Biochemist: The target is a ChrR-like cupin domain-containing protein from an unclassified Candidatus Bathyarchaeota, and the binder is a nanobody. Residues are counted straight along each chain.
Target sequence: MFKFLNFKDIEWKDAPRGYYLSNVKQHTLWEDKKTGATLALVKFPKGVADKIHTHPEANQITIGLSGEIEMPNGIVPMLPNMAATASKGGKHGATNFTKDSIVLFFWDGPPKPKVEE
Starting nanobody: QVQLVESGGGVVQPGRSLRLSCAASGSTSRIFLMGWYRQAPGKQRELVASIGSRSGVTNYADSVKGRFTISRDNSKNTMYLQMNSLKPEDTAVYYCYAVASLTGDLYDTGAEEYWGQGTQVTVSS

A model of the two together, with the target as the first chain:
């Protein structure tokens, strides 16, 4: 049976990661309880979202759905035809959203973020 | 490599102002975010304000909104924090903070953070 979701009907929850610098919301679309792999929509307010962190147990793939992010070479609109990755254990974060944004996240294992001290 | 040097800290009475400066040097072309953290005795380091390197988009902790203003002078690679209406609870070591991309590639999310040595701000009567 197919399941349908209209984004207008999403009940956004506080994102479960303890490293936020803004009021980030999340909706988990799918989770494999055996592997911890997770697919989620994440809503970011304008501004810097997170501390520098890693995902020691997962690679991360992101696809921008709406909004805008600042990169060193320029501002990059978040369109469905754009994606980014962070390798398992790779440091990333301090993401500066120049507009309220919605991003699709996939982790191929449990996200379990670790903040570097 | 990026080096950050803060200045402008000091002791002031409540209600007064201070302006902190942070000069960035070294491999600054990959910096995409700059900001200020602070740490009061016995507390964890907290983000005070941030500014996008190219966009100028700012973010502030709720405790400082309306009182503090972050800005940047791109021609001098210098960031400022104007701190108005200072309160005793603003007393802390203030650290300049910068984040740079690891490779400079447009879609590479890899990043590294850099910290200054800190400058003391004390607000007391």
Everything we say about structure or binding here is a model's computed expectation: plausible, but not tested at the bench. The starting nanobody is the first incumbent. Take G104L, in the middle of the long CDR3 loop. How would you describe its impact on binding?

Structural biologist: Negligible, most likely. In the incumbent, the backbone of Gly104 hydrogen-bonds to the target's Asn73. In the mutant, Leu104 hardly reaches Asn73, though the binder's Ser55 picks up a contact with the target's Ile75. My inference is that this glycine's hydrogen bond counts for little, since losing it costs nothing overall. The edit isn't carried forward.

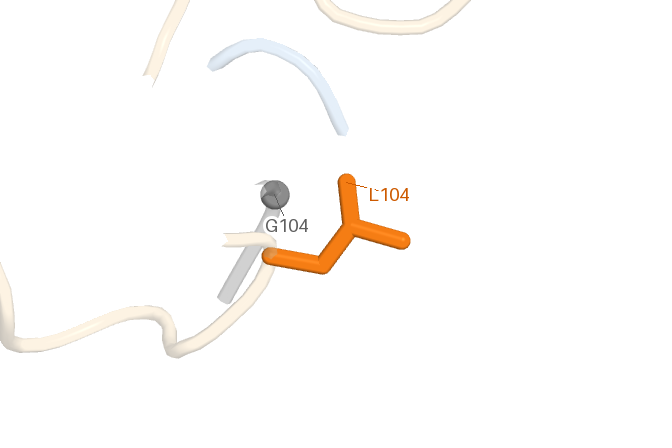
Close-up of G104L, with the old side chain in gray and the new one in orange; no target residue, which would be blue, is close enough to be drawn. Each close-up shows one of several predicted models, with close polar atoms joined by dashes; the text goes by what most predictions agree on, which may be fewer bonds.

Biochemist: Next, S50G, at the start of CDR2. I'd welcome your opinion on whether it pushes the affinity of the binder up or down.

Structural biologist: Down, and by a large margin, in the prediction. Ser50 only grazes the target's Val48, so the lost contact is too small to explain such a drop. With Gly50 the model no longer settles on a reliable placement of the nanobody. Glycine is the most flexible residue, so a looser CDR2 may be part of the reason, but the contacts can't confirm it. The incumbent keeps Ser50.

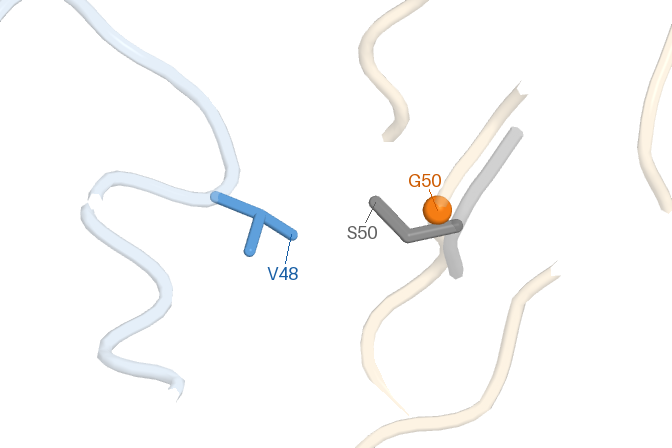
Close-up of S50G, with the target's Val48 drawn.

Biochemist: Staying in CDR2, I'm thinking about S55N for the binder. Worth it?

Structural biologist: Probably not; binding is predicted to fall sharply. Ser55 is busy in the incumbent: its backbone and its side chain both hydrogen-bond to the target's Glu70, and it sits against that residue too. Asparagine is also polar, yet the model finds no dependable pose for the mutant. Its larger side chain may simply not fit where serine does. Ser55 stays.

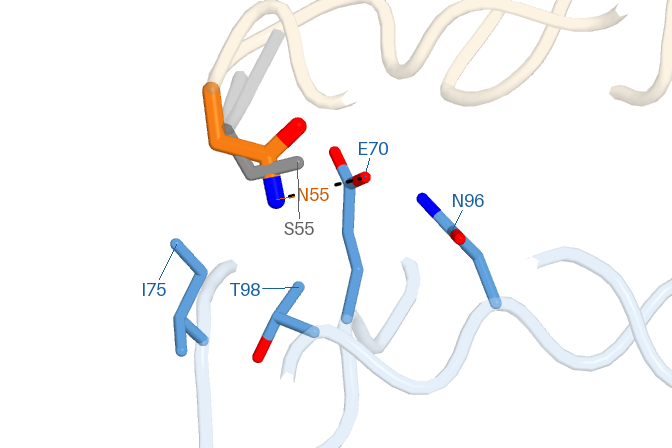
Close-up of S55N, with the target's Glu70, Ile75, Asn96 and Thr98 drawn.

Biochemist: Now three CDR3 edits at once: S101W/G104H/L106Y. Would they likely compromise the hold of the binder on the target?

Structural biologist: Yes, very likely, according to the model. In the incumbent, Ser101 touches the target's Pro72, Gly104 has its backbone hydrogen bond to Asn73, and Leu106 lies against Met71 and Val76. The mutant puts three bulky rings into that one loop, and the predicted pose becomes unreliable. Crowding is a fair guess, but the edits came together, so none can be singled out for blame. All three are dropped.

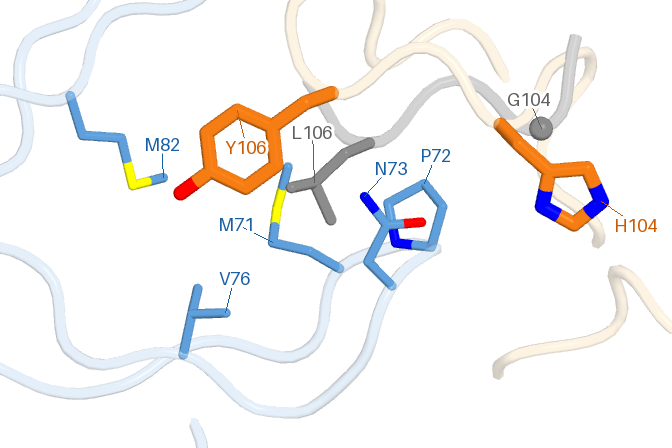
Close-up of L106Y and G104H, with the target's Met71, Pro72, Asn73, Val76 and Met82 drawn.

Biochemist: Over to CDR1. If L33G went into the binder, would the complex with the target be more or less stable?

Structural biologist: Much less stable, by the prediction. Leu33 rests on the target's Val48 and Asn96. Glycine has no side chain to put there, and the model can't place the mutant with any confidence. The likely reason is the loss of a greasy contact with Val48. The incumbent is unchanged.

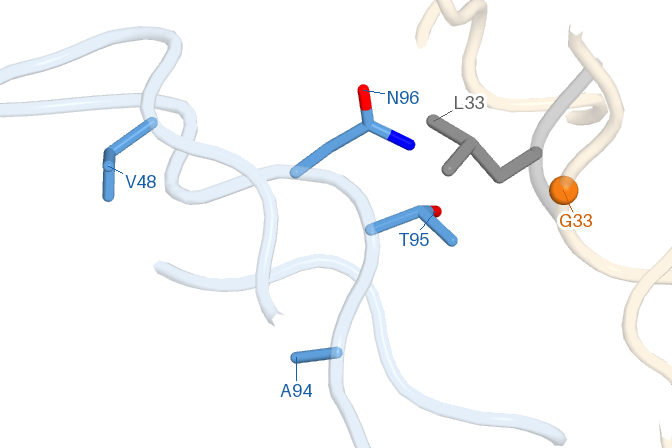
Close-up of L33G, with the target's Val48, Ala94, Thr95 and Asn96 drawn.

Biochemist: Back to position 55 in CDR2, this time with S55T, which keeps a hydroxyl. How would you describe its impact on binding?

Structural biologist: Negative, most likely, and strongly so. Threonine could in principle still hydrogen-bond to the target's Glu70 as Ser55 does, but the mutant has no trustworthy pose. What threonine adds is one methyl group, so I'd infer that space is tight around this residue. That would also fit the asparagine result. Serine remains.

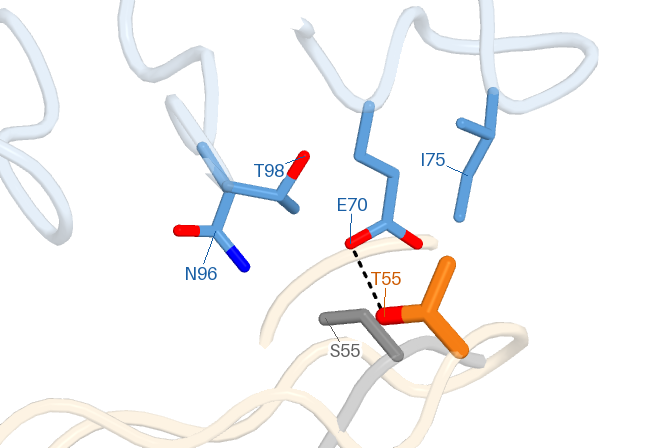
Close-up of S55T, with the target's Glu70, Ile75, Asn96 and Thr98 drawn.

Biochemist: And L33N, back in CDR1? I'd welcome your opinion on whether it pushes the affinity up or down.

Structural biologist: Down, and far down, as modelled. Asparagine is close to leucine in size but polar, so it is a poor partner for the target's Val48, which Leu33 covers in the incumbent. Again the model reaches no firm placement. Filling the space is apparently not enough; the side chain probably has to be hydrophobic as well. Leu33 is kept.

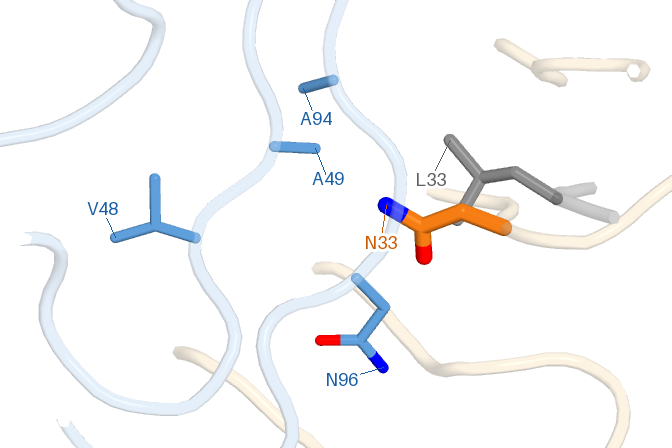
Close-up of L33N, with the target's Val48, Ala49, Ala94 and Asn96 drawn.

Biochemist: Here is another triple, S53I/S101R/T109V, with one edit in CDR2 and two in CDR3. Worth it?

Structural biologist: Probably, yes. A plain gain in binding is predicted. Residue 53 hydrogen-bonds to the target's Glu70 through its backbone, and Ile53 still does. Ser101 touched only Pro72, while Arg101 reaches Met71 as well. Thr109 made a side-chain hydrogen bond to the backbone of Thr85; Val109 gives that up and lies against Ala86 instead. Elsewhere, Ser55 gains Ile75, while Gly104 loses its hydrogen bond to Asn73 and Leu106 its contact with Val76. More hydrophobic contact may be what helps, but the three can't be separated. All three are carried forward, and this mutant is the new incumbent.

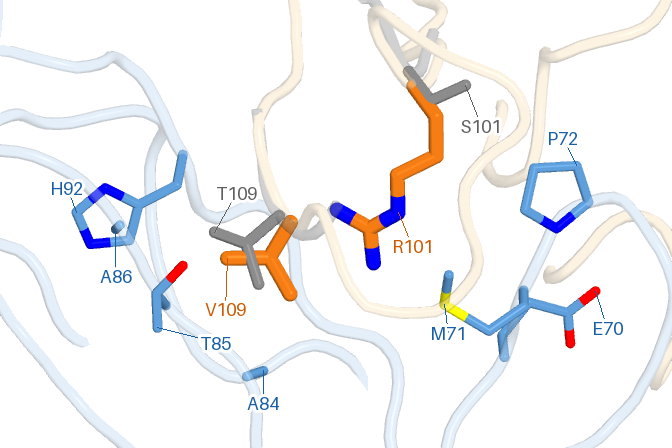
Close-up of T109V and S101R, with the target's Glu70, Met71, Pro72, Ala84, Thr85, Ala86 and His92 drawn.

Biochemist: On that new background, consider G52N/V99F/V109Y: one edit in CDR2, two in CDR3. Would they likely compromise the hold of the binder on the target?

Structural biologist: Yes, severely, in the model's view. Gly52 only skims the target's Glu70 and Asn96, Val99 sits on Ala94, and the newly gained Val109 sits on Ala86. Each is replaced by something larger, and the pose is no longer reliable. Oversized side chains against small alanines would be my inference, though the edits can't be judged one by one. None is kept.

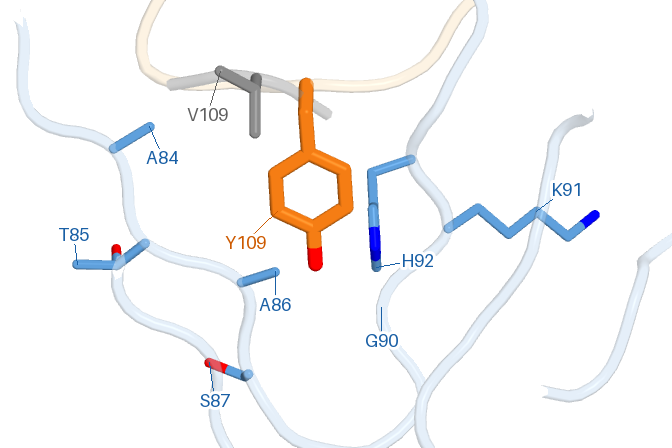
Close-up of V109Y, with the target's Ala84, Thr85, Ala86, Ser87, Gly90, Lys91 and His92 drawn.

Biochemist: What about an aromatic residue in CDR1? If L33Y went into the binder, would the complex be more or less stable?

Structural biologist: Much less stable, the prediction says. In this incumbent Leu33 leans on the target's Asn96. Tyrosine is bigger and carries a hydroxyl, and the model can't find a convincing pose for it. Alongside the glycine and asparagine results, this suggests a site that wants a hydrophobic side chain of moderate size. Leu33 stays.

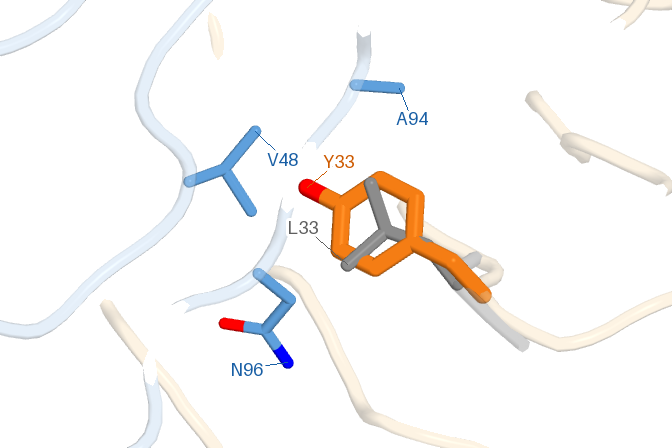
Close-up of L33Y, with the target's Val48, Ala94 and Asn96 drawn.

Biochemist: Position 50 in CDR2 again, now going large with S50Y. How would you describe its impact on binding?

Structural biologist: Negative, most likely, and by a wide margin. Ser50 makes only slight contact with the target's Val48, yet the mutant loses any dependable placement. Tyrosine is probably too bulky for a spot this close to the target. Serine is retained.

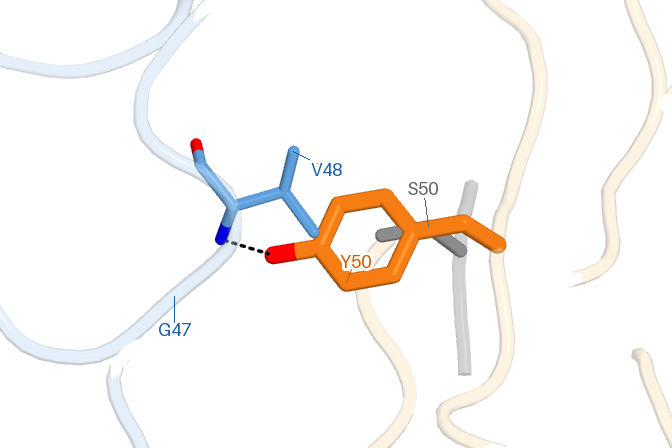
Close-up of S50Y, with the target's Gly47 and Val48 drawn.

Biochemist: Then S55A, which trims the CDR2 serine rather than enlarging it. Does it push the affinity up or down?

Structural biologist: Down, by prediction, though less drastically than asparagine or threonine did. Here the pose survives. Ala55 keeps the backbone hydrogen bond to the target's Glu70 and the contact with Ile75, and adds Thr98. The binder's Phe32 also gains Ala94, and Arg54 gains Glu70. What disappears is the serine side chain's own hydrogen bond to Glu70, which is the likely cost. Ser55 holds its place.

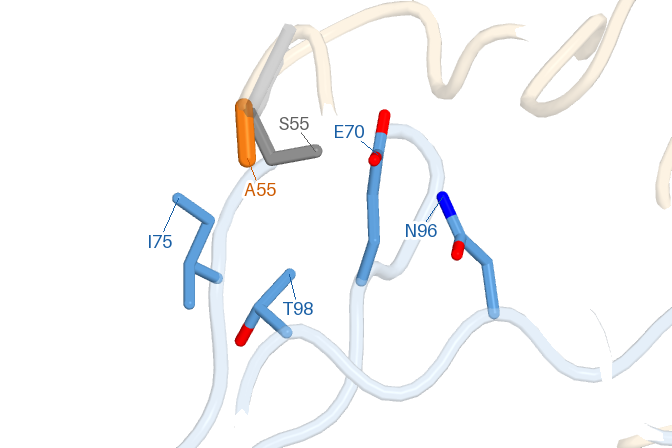
Close-up of S55A, with the target's Glu70, Ile75, Asn96 and Thr98 drawn.

Biochemist: I'm thinking about L106F in CDR3. Worth it?

Structural biologist: Not for binding; no real change is expected. Leu106 now makes only light contact with the target's Met71 and Asn73. Phe106 lies against Met71, Val76 and Met82, which looks like an improvement, yet the overall prediction doesn't move. The contacts don't explain why. The incumbent keeps leucine.

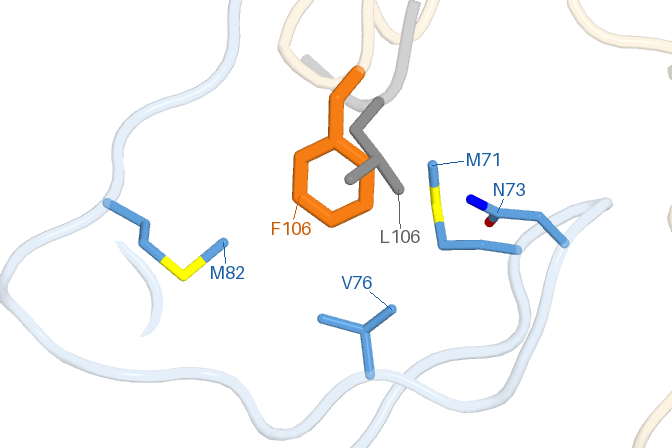
Close-up of L106F, with the target's Met71, Asn73, Val76 and Met82 drawn.

Biochemist: At the far end of CDR2, there's N59L. Would it likely compromise the hold of the binder on the target?

Structural biologist: Unlikely; the hold would probably tighten, and by a clear step. Asn59 sits against the target's Gly47 and Val48. Leu59 keeps Val48 and exchanges Gly47 for Leu21, a better match for a hydrophobic side chain. Around it, the binder's Leu47 also touches Leu21, Ser50 settles on Val48, and Phe32 meets Ala94. The edit is carried forward, giving a new incumbent.

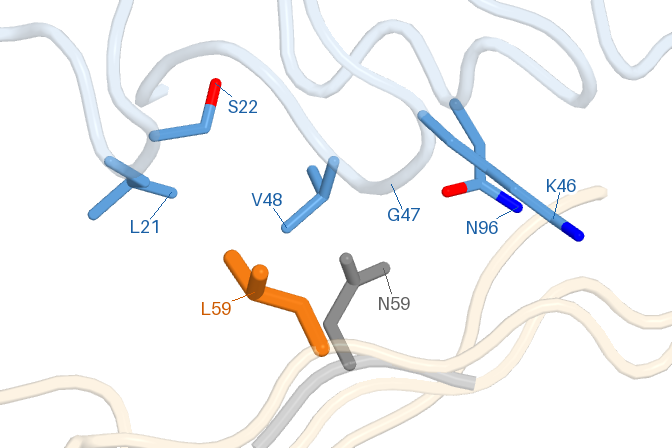
Close-up of N59L, with the target's Leu21, Ser22, Lys46, Gly47, Val48 and Asn96 drawn.

Biochemist: Now R54H, at the tip of CDR2. Would the complex be more or less stable?

Structural biologist: More stable, by a clear step, in the prediction. Arg54 has a backbone hydrogen bond to the target's Glu70, a side-chain hydrogen bond to the backbone of Pro72, and contact with Asn73. His54 keeps all of these, and its side chain also hydrogen-bonds to the backbone of Gly74 and rests on that residue. Histidine is shorter but still polar, which may suit this close stretch of target backbone better. It is carried forward.

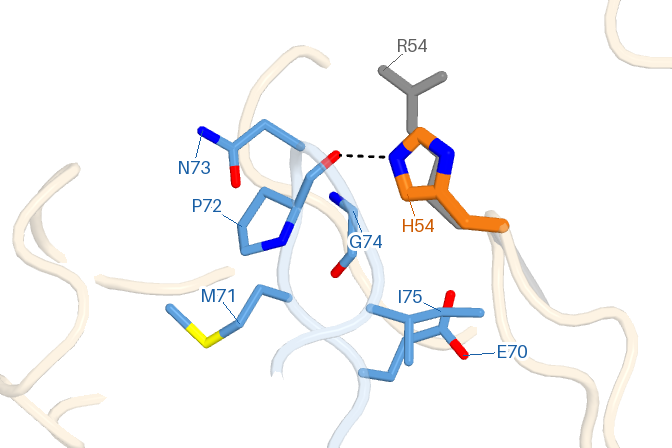
Close-up of R54H, with the target's Glu70, Met71, Pro72, Asn73, Gly74 and Ile75 drawn.

Biochemist: So which design ends up as the best?

Structural biologist: That last mutant, which carries S53I, R54H, N59L, S101R and T109V. It is predicted to bind far better than the starting nanobody, with a confidently modelled interface.
Best design: QVQLVESGGGVVQPGRSLRLSCAASGSTSRIFLMGWYRQAPGKQRELVASIGIHSGVTLYADSVKGRFTISRDNSKNTMYLQMNSLKPEDTAVYYCYAVARLTGDLYDVGAEEYWGQGTQVTVSS

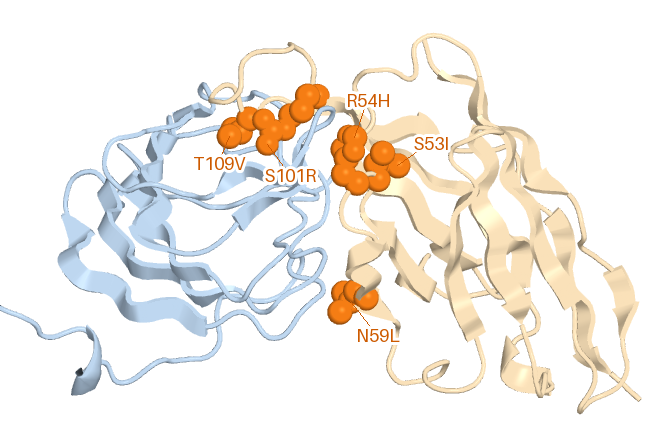
The whole final complex, with the target in pale blue, the binder in pale orange and the side chains that differ from the start as orange spheres.

Biochemist: What does this target want from a binder, then?

Structural biologist: The predictions favor a CDR2 that fits closely along the target's Glu70 to Gly74. Position 55 should be serine: small, with a hydroxyl for Glu70. Alanine loses that bond, and threonine and asparagine fare worse still. Position 54 should be polar, with histidine favored over arginine. Position 50 should stay serine, as both glycine and tyrosine fail there.

The second need is hydrophobic. Leucine at 33 and at 59 covers the area around the target's Val48, with Leu21 beside it. At 33, nothing, something polar and something bulky all do badly.

In CDR3, Arg101 and Val109 are favored together with Ile53, but their separate shares are unknown. Positions 104 and 106 look forgiving, at least toward G104L and L106F alone.

Biochemist: And what should be avoided?

Structural biologist: Enlarging several positions at once. Both triples that did so are predicted to lose the pose, though we can't say which edit does the harm. Nor should one chase contacts for their own sake: L106F adds them with no predicted benefit.